# Modifying an antibody Fv against putative replication factor A protein 3

The target was putative replication factor A protein 3 from *Hamiltosporidium magnivora*, possibly a single domain of it.

Target sequence: MFINKDSLKNHINETVQIIGKVSRIEPPLIFLNTPEGDIKVTFVNLHKYTKSYICVTGKVQQDLTIQEIHVDHMGDNFDVEVYERIDK

Starting Fv, numbered sequentially along each chain: VH: EVQLVESGGGLVKPGGSLRLSCAASGFTFTNAFMNWVRQAPGKGLEWVGRIGLKGNGYPTDYAAPVKGRFTISRDDSKNTLYLQMNSLKSEDTAVYYCTTEYVTEEDFPILDYWGQGTLVTVSS VL: QSVLTQPPSVSGAPGQRVTISCTGSSSNIGGGEEVYWYQQLPGTAPKLIIYGNDDRASGVPDRFSASKSGPSASLAITGLQAEDEADYYCQSRDAFRRYYSVFGTGTKVTVL

Modelled complex:
């Protein structure tokens, strides 16, 4: 289920998907930039944190951080404008 | 200057125990995932195990041939990684490397650092 | 036990192109996990040359490239040079065991 930052509080303990760009790293946290602001993700493995969009699949914690389960790279052809129009 | 220095290798009889250390310097050890990787003489690389960060809760996992016999730990106050090896077998004879998985804040390249290794020989 | 399968050896003349395959399974490469490539020169510790499936590590020349498709990955070396003679290993994480990892069986590159 794709969600945005404003919806995190409604999905505590649920596995969600969020797309954004890494703006900052403070291990074991990455800061995933989204239109609503940064979301903290606790990573379990290092990934290619390029300037491309990534999709983080993870479990929403009580403090609204996301515990990483999986990371997918969206590639150069990802249409962020289409994604942002999806009801989340 | 980044350095990883393994120590504690040597000759040990089957069934014995040995503790390896890996002293780290020149980078922020507390931000690095740490691995042990071994290489038997003339053979390929074999992953032994991995330990995560304090913020992850220091999780570990191990390759099947060593699970239950080997224990990875780290002391972040001493910048040191450890490998406790129990119930050693001749198949454990190898050079043991400590390695890092590290990322800096600048453009987030993934960096690896490797020690030069320490030889463990298990022979009767 | 899980391993990534590589050919034991490949060879080429100077200036030629060689490729090294790396075949995994749905539990690693086929499950979407990133592939790393390491070069080990004789008598030395390995070093990372490719991370994130296709990004070159710092200082690695652009004649090294890599790709991934399904459960398989490939490292290509173009303009083969004598200093490329080494053992090459792929590596991947497990898709389900978050802290588990596996190396490939290794490929010796010989420059003729």
């Amino acid at each position: 289920m794709f969600i945005n930052k404003d919806s995190l509080k409604n999905h505590i303990n649920e596995t969600v998907q969020i797309i954004g760009k890494v703006s900052r790293i403070e291990p074991p946290l990455i800061f995933l930039n989204t239109p609503e602001g940064d979301i903290k993700v606790t990573f379990v493995n290092l990934h290619k944190y390029t300037k491309s969009y990534i999709c983080v699949t993870g479990k929403v914690q009580q403090d609204l951080t996301i515990q990483e389960i999986h990371v997918d790279h969206m590639g150069d052809n990802f249409d962020v404008e289409v994604y942002e129009r999806i009801d989340k | 200057e980044v350095q990883l220095v393994e120590s504690g290798g040597g000759l040990v009889k089957p069934g014995g125990s040995l503790r390896l250390s890996c002293a780290a310097s020149g980078f922020t050890f507390t931000n690095a995932f740490m691995n042990w990787v071994r290489q038997a003489p003339g053979k390929g690389l074999e992953w032994v195990g991995r330990i995560g960060l304090k913020g992850n809760g220091y999780p570990t996992d191990y390759a099947a041939p060593v699970k239950g016999r080997f224990t990875i730990s780290r002391d972040d106050s001493k910048n040191t990684l450890y490998l406790q090896m129990n119930s050693l077998k001749s198949e454990d004879t190898a050079v043991y490397y400590c390695t890092t998985e590290y990322v800096t804040e600048e453009d987030f390249p993934i960096l690896d650092y490797w020690g030069q290794g320490t030889l463990v020989t298990v022979s009767s | 036990q899980s391993v990534l399968t590589q050919p034991p050896s490949v060879s080429g003349a100077p200036g030629q192109r060689v490729t090294i395959s790396c075949t995994g399974s749905s539990s690693n490469i086929g499950g979407g996990e990133e592939v790393y490539w390491y070069q080990q020169l004789p008598g030395t510790a390995p070093k990372l040359i490719i991370y994130g499936n296709d990004d070159r590590a710092s200082g690695v020349p652009d004649r090294f490239s890599a790709s991934k498709s399904g459960p398989s990955a490939s490292l290509a070396i173009t303009g083969l040079q004598a200093e490329d003679e080494a053992d090459y290993y792929c590596q991947s994480r497990d898709a389900f065991r978050r802290y588990y990892s596996v190396f490939g069986t290794g490929t010796k590159v010989t420059v003729l």

All structures and effects on binding described here were computed predictions, not measurements.

## 1. Light-chain position 55

Binding was examined for a swap of D to Q at light-chain position 55, in CDR-L2, and the prediction was a loss relative to the reference, the best design so far (here, the starting Fv). D55 had formed a salt bridge with target K48. Neutral glutamine only packed against that lysine, so the missing charge pair probably mattered in this setting.

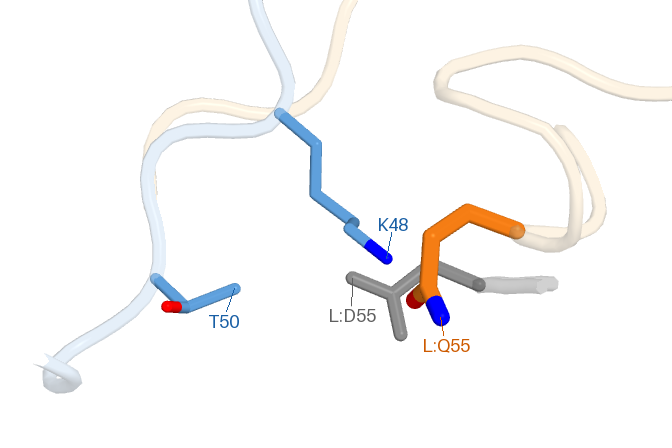
Light-chain D to Q at position 55 near target K48 and T50, with the old side chain gray, the new one orange and target residues blue. Dashes in these pictures mark polar contacts in a single prediction; the text goes by what most predictions agree on, which may be fewer bonds.

## 2. Light-chain position 36

Putting Y to P at light-chain position 36 into CDR-L1 made predicted affinity fall sharply. The tyrosine had hydrogen-bonded to the backbone of target L46. Proline, short and lacking a donor, made no lasting contact, and neighboring light-chain E34 lost its bond to the target K48 backbone.

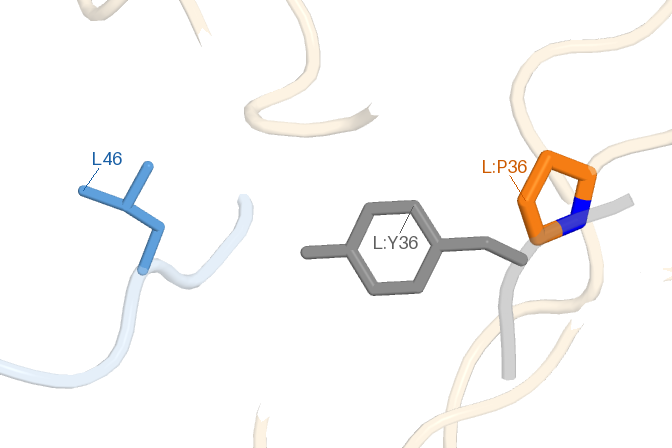
Light-chain Y to P at position 36, with target L46.

## 3. Heavy-chain positions 31 and 55, light-chain position 55

When heavy-chain N to K at position 31 (CDR-H1) and G to P at position 55 (CDR-H2) were introduced with light-chain D to Q at position 55, the modelled complex was weaker. The new lysine still lay against target P27, and the proline added packing on target P28. However, the salt bridge to target K48 disappeared, as did the bond from heavy-chain N56 to the target F43 backbone. No single swap could be blamed.

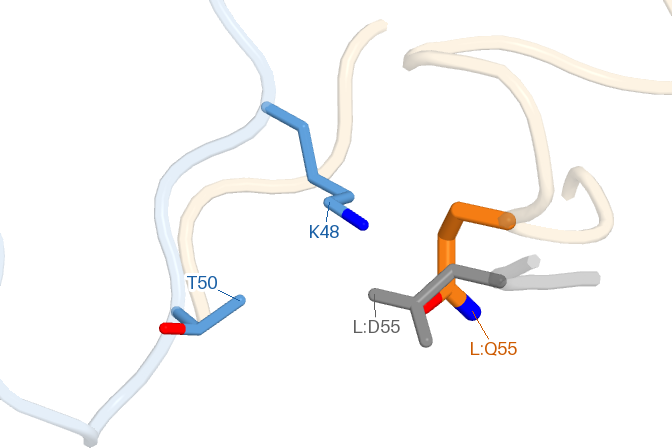
Light-chain D to Q at position 55, with target K48 and T50.

## 4. Light-chain position 34

For E to L at light-chain position 34, in CDR-L1, the computed result was a large loss in binding. Glutamate had hydrogen-bonded to target H73 and the K48 backbone. Leucine packed against target N45 and H47 but could form neither bond, suggesting that this site needed a polar partner.

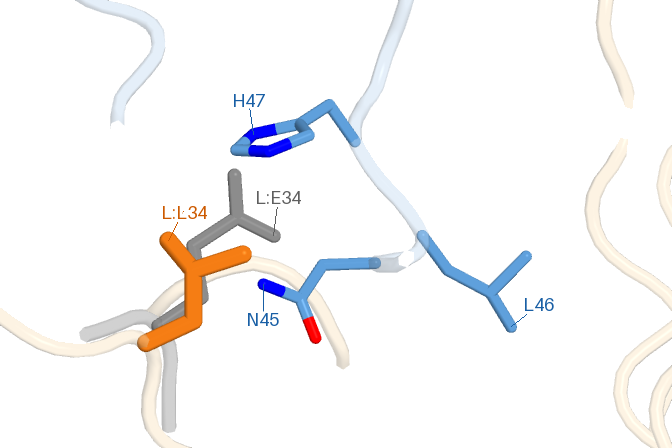
Light-chain E to L at position 34 near target N45, L46 and H47, with the old binder overlaid on the new pose.

## 5. Heavy-chain position 109

With P to E at heavy-chain position 109, in CDR-H3, predicted affinity rose. Neither residue touched the target consistently, so the effect was presumably indirect. Removing proline may have let the loop resettle: heavy-chain E101 now reached target L46 and heavy-chain E105 reached target P27, although some light-chain polar contacts were lost. This mutant became the reference.

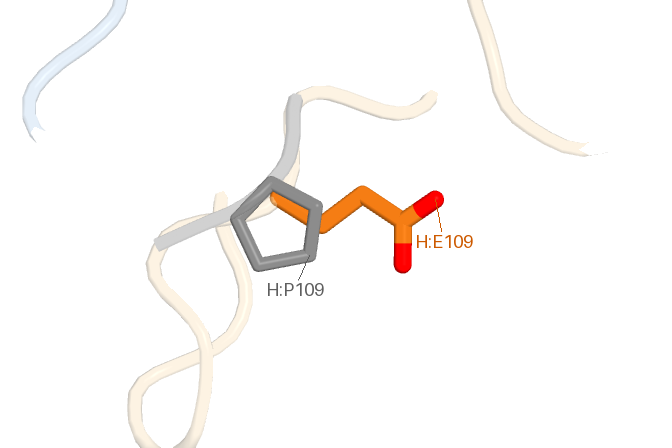
Heavy-chain P to E at position 109, with no target residue close enough to draw.

## 6. Heavy-chain position 53

When L to M at heavy-chain position 53 was introduced into CDR-H2, the modelled complex was about as tight as before. Methionine kept leucine's contacts with target P27 and P28 and also reached F43. Either hydrophobic side chain seemed to suit this nonpolar patch, and the reference kept leucine.

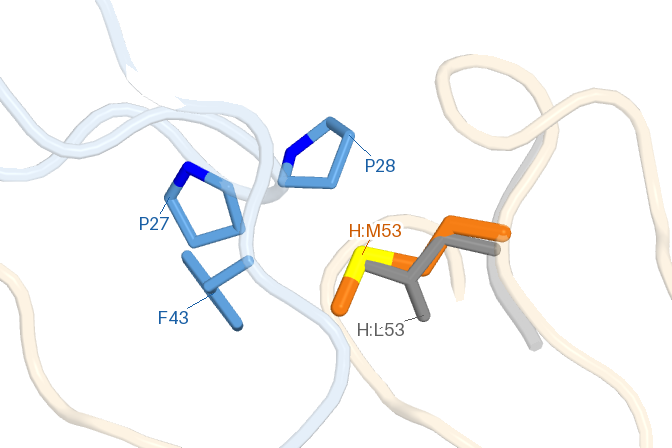
Heavy-chain L to M at position 53, with target P27, P28 and F43.

## 7. Heavy-chain position 105, light-chain positions 55 and 93

This mutant combined heavy-chain E to L at position 105 (CDR-H3) with light-chain D to T at position 55 and R to V at position 93 (CDR-L3), and predicted binding was on a par with the reference. Leucine added packing on target I25. Threonine replaced salt bridges to target K48 and K51 with a hydrogen bond to K48, while valine touched target N45 without arginine's hydrogen bond. Gains and losses may have cancelled, and none of the swaps was kept.

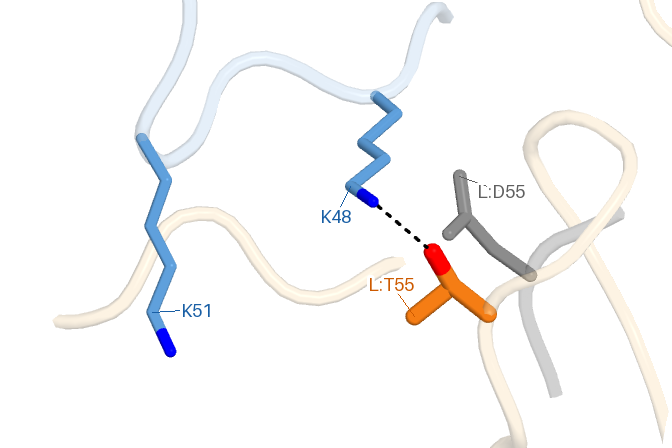
Light-chain D to T at position 55, with target K48 and K51.

## 8. Light-chain position 93

Putting R to K at light-chain position 93 into the binder raised predicted affinity. Lysine retained the positive charge and the packing on target N45 but gave up the hydrogen bond to it. The contacts did not explain the gain, though they implied that this bond was dispensable. The mutant became the reference.

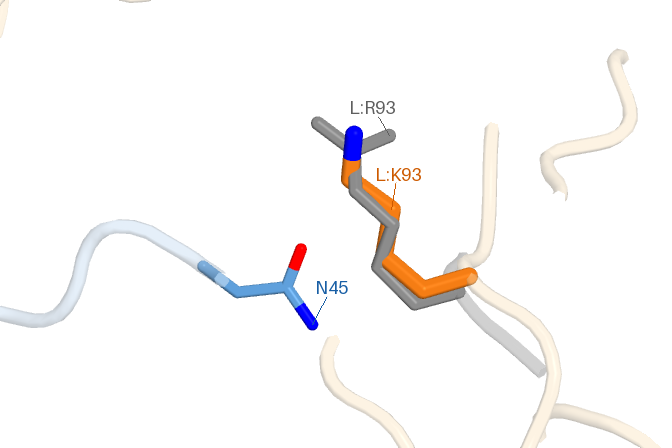
Light-chain R to K at position 93, with target N45.

## 9. Light-chain position 93

When K to I at light-chain position 93 was introduced, the computed complex was weaker. Isoleucine also packed on target N45, but heavy-chain E105 lost touch with target P27 and light-chain Y51 with target K48. Lysine's length or charge may have helped, although valine had been tolerated here alongside other swaps.

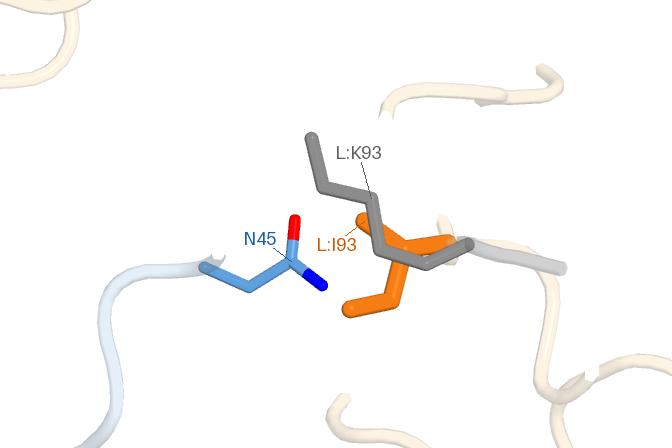
Light-chain K to I at position 93, with target N45.

## 10. Heavy-chain position 50

Testing R to Q at heavy-chain position 50, in CDR-H2, gave a predicted loss in binding. Arginine had donated a hydrogen bond to the backbone of target V44. Glutamine made no stable contact, probably because it could not reach as far.

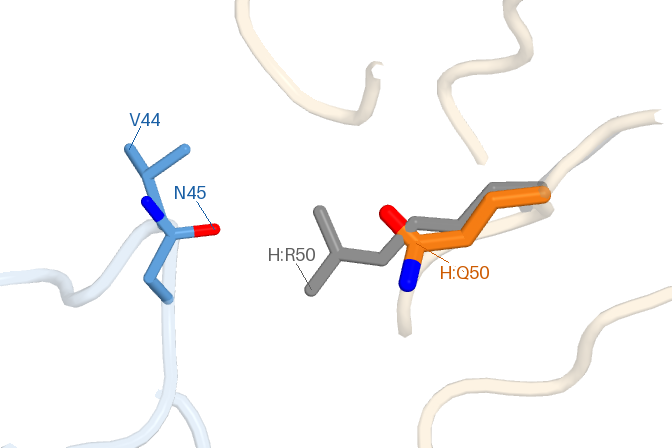
Heavy-chain R to Q at position 50, with target V44 and N45.

## 11. Heavy-chain position 56

With N to D at heavy-chain position 56, in CDR-H2, predicted affinity fell. Aspartate still packed on target P28 but lost the hydrogen bond to the target F43 backbone. The two side chains are similar in shape, so asparagine's donor group was likely what counted.

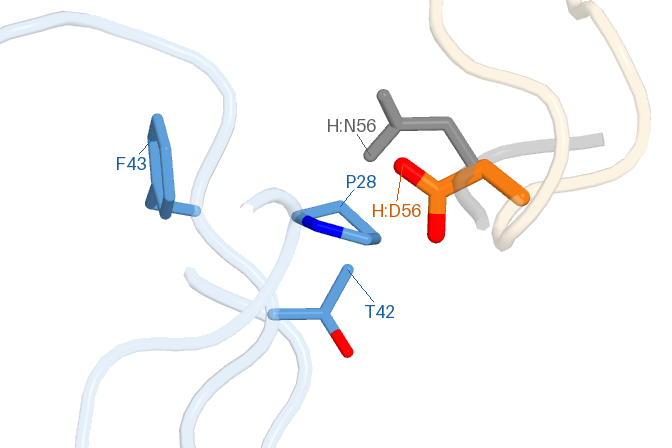
Heavy-chain N to D at position 56, with target P28, T42 and F43.

## 12. Heavy-chain position 53

When L to G at heavy-chain position 53 was introduced, the modelled complex was much weaker. Without a side chain, the packing on target P27 and P28 vanished. Since methionine had been tolerated, the position appeared to require hydrophobic bulk.

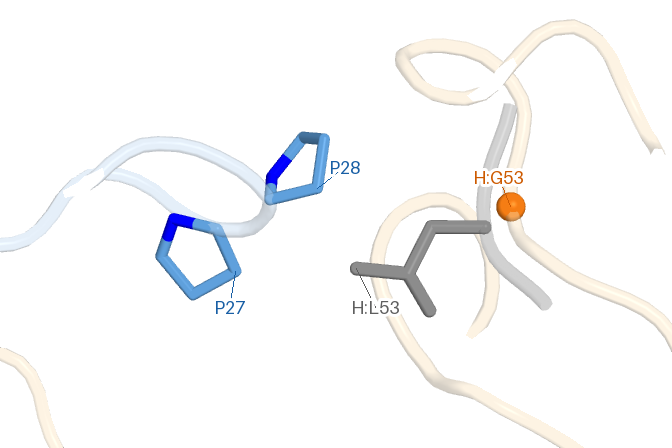
Heavy-chain L to G at position 53, with target P27 and P28.

## 13. Heavy-chain position 54, light-chain positions 55 and 98

For heavy-chain K to L at position 54 (CDR-H2), together with light-chain D to Q at position 55 and R to K at position 98 (CDR-L3), predicted binding roughly matched the reference. Heavy-chain position 54 made no steady contact with either residue. Glutamine hydrogen-bonded to target K48 in place of the salt bridge, and the new lysine traded arginine's contacts with target V44, Q67 and E68 for packing and a backbone bond at I69. These exchanges may have balanced, and the reference was unchanged.

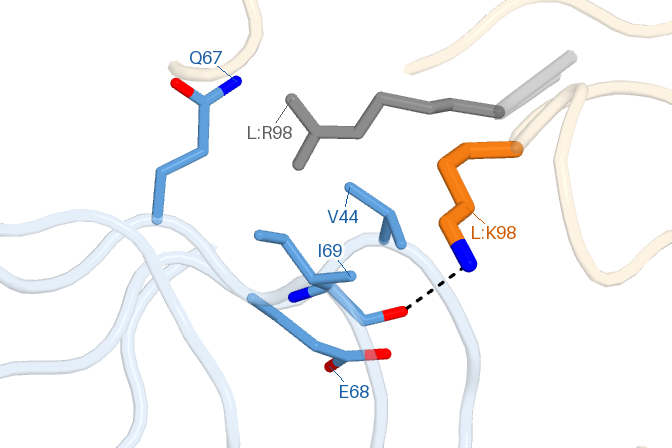
Light-chain R to K at position 98, with target V44, Q67, E68 and I69.

## 14. Heavy-chain position 50

Putting R to T at heavy-chain position 50 into the binder lowered predicted affinity. Like glutamine, threonine lost the bond to the target V44 backbone, supporting the inference that a long donor was needed.

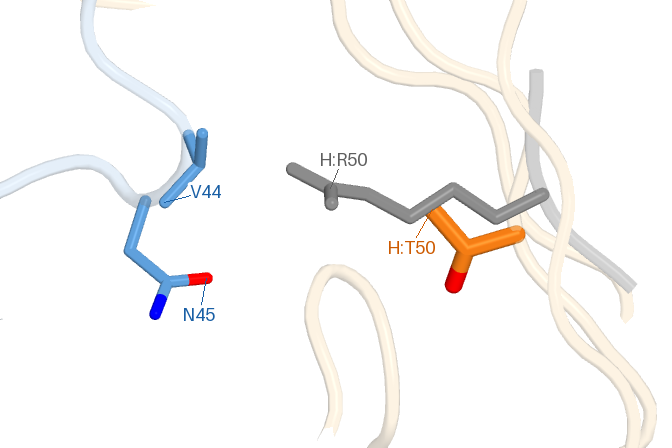
Heavy-chain R to T at position 50, with target V44 and N45.

## 15. Heavy-chain position 33, light-chain positions 55 and 98

When heavy-chain F to L at position 33 (CDR-H1) was introduced with light-chain D to Q at position 55 and R to K at position 98, the modelled complex was tighter. Leucine kept contact with target F43 but not V44, glutamine merely packed on target K48, and lysine only grazed target V44 and N45. Meanwhile, heavy-chain L53, V103 and F108 gained contacts with target F43, Y49 and S23, respectively.

Comparison with mutant 13 hinted that the smaller residue at heavy-chain position 33 allowed closer packing, but that swap was never tested alone. All three swaps passed into the new reference.

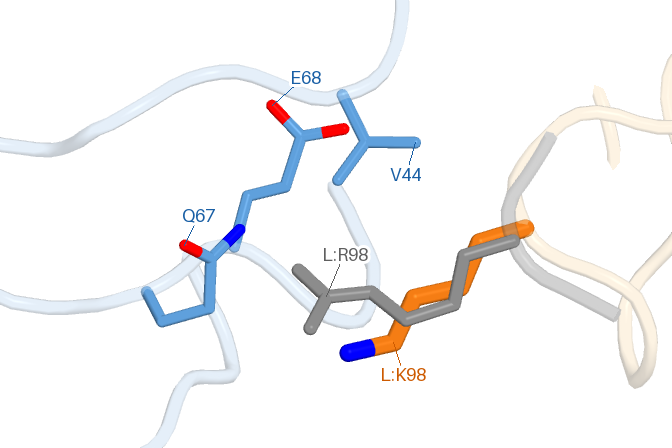
Light-chain R to K at position 98, with target V44, Q67 and E68.

## 16. Heavy-chain position 56

For N to W at heavy-chain position 56, the prediction was a large loss in binding. The model could not place the mutant reliably, so its contacts were unknown. Tryptophan was plausibly too bulky to reproduce asparagine's fit against target P28 and bond to the F43 backbone.

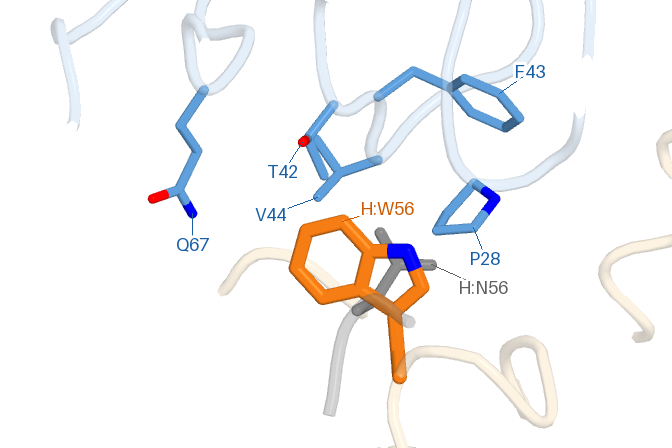
Heavy-chain N to W at position 56, with target P28, T42, F43, V44 and Q67.

## 17. Heavy-chain position 102

With Y to R at heavy-chain position 102, in CDR-H3, predicted affinity dropped steeply. Tyrosine had only brushed target L46, and arginine made no steady contact, which hardly explained so large a drop. Heavy-chain E105 lost its contact with target P27, so the ring may have supported the loop's shape.

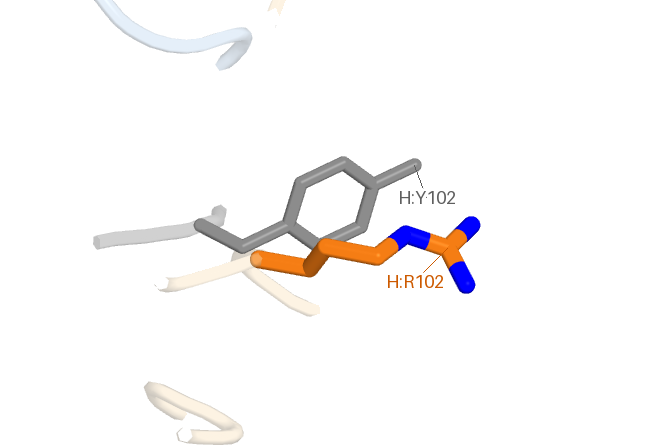
Heavy-chain Y to R at position 102, with the old binder overlaid on the new pose and no target residue close enough to draw.

## 18. Heavy-chain position 101

When E to F at heavy-chain position 101 was introduced into CDR-H3, the computed complex was far weaker. Glutamate had made only slight contact with target L46, and the mutant's binding geometry was too uncertain to interpret. A bulky ring may have disturbed the loop.

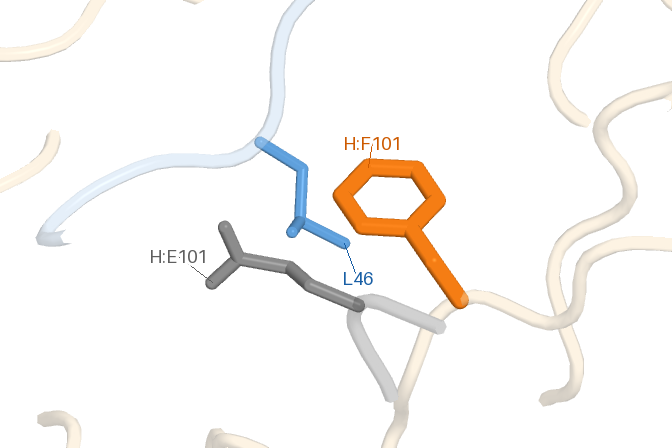
Heavy-chain E to F at position 101 near target L46, with the mutant overlaid on the earlier design's pose.

## What the predictions favored

Mutant 15 was the best design overall, with a confidently modelled interface and far better predicted binding than the starting Fv. It carried heavy-chain F to L at position 33 and P to E at position 109, plus light-chain D to Q at position 55 and R to K at positions 93 and 98.

Final sequence: VH: EVQLVESGGGLVKPGGSLRLSCAASGFTFTNALMNWVRQAPGKGLEWVGRIGLKGNGYPTDYAAPVKGRFTISRDDSKNTLYLQMNSLKSEDTAVYYCTTEYVTEEDFEILDYWGQGTLVTVSS VL: QSVLTQPPSVSGAPGQRVTISCTGSSSNIGGGEEVYWYQQLPGTAPKLIIYGNDQRASGVPDRFSASKSGPSASLAITGLQAEDEADYYCQSKDAFRKYYSVFGTGTKVTVL

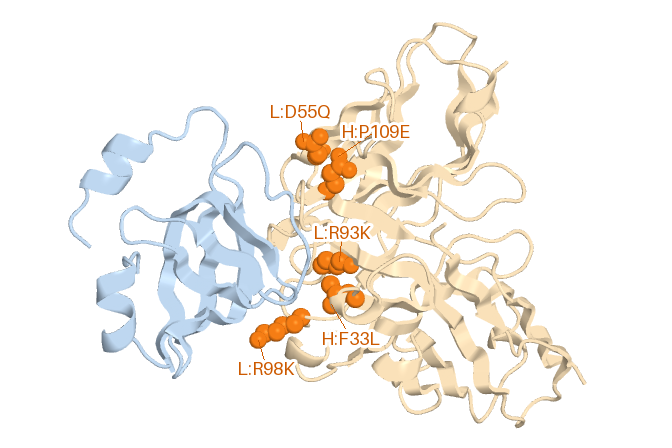
The final complex, with the target pale blue, the binder pale orange and side chains that differ from the start as orange spheres.

The predictions favored polar partners along the target loop from F43 to K48: heavy-chain N56 for the F43 backbone, heavy-chain R50 for V44 and N45, light-chain Y36 for the L46 backbone, and light-chain E34 for H47 and nearby H73. Beside target N45, lysine did best at light-chain position 93. A salt bridge from light-chain position 55 to target K48 seemed useful at first but was dispensable in later combinations.

Target P27, P28 and F43 suited leucine or methionine at heavy-chain position 53. Heavy-chain V103 and F108 added hydrophobic packing around target I25 and Y49, though neither was varied.

The predictions argued against shortening the donors that reached the target backbone, replacing heavy-chain N56 with an acidic or bulky residue, making light-chain position 34 hydrophobic, or stripping the side chain from heavy-chain position 53. They also discouraged drastic swaps at heavy-chain E101 and Y102, even though both made little contact with the target.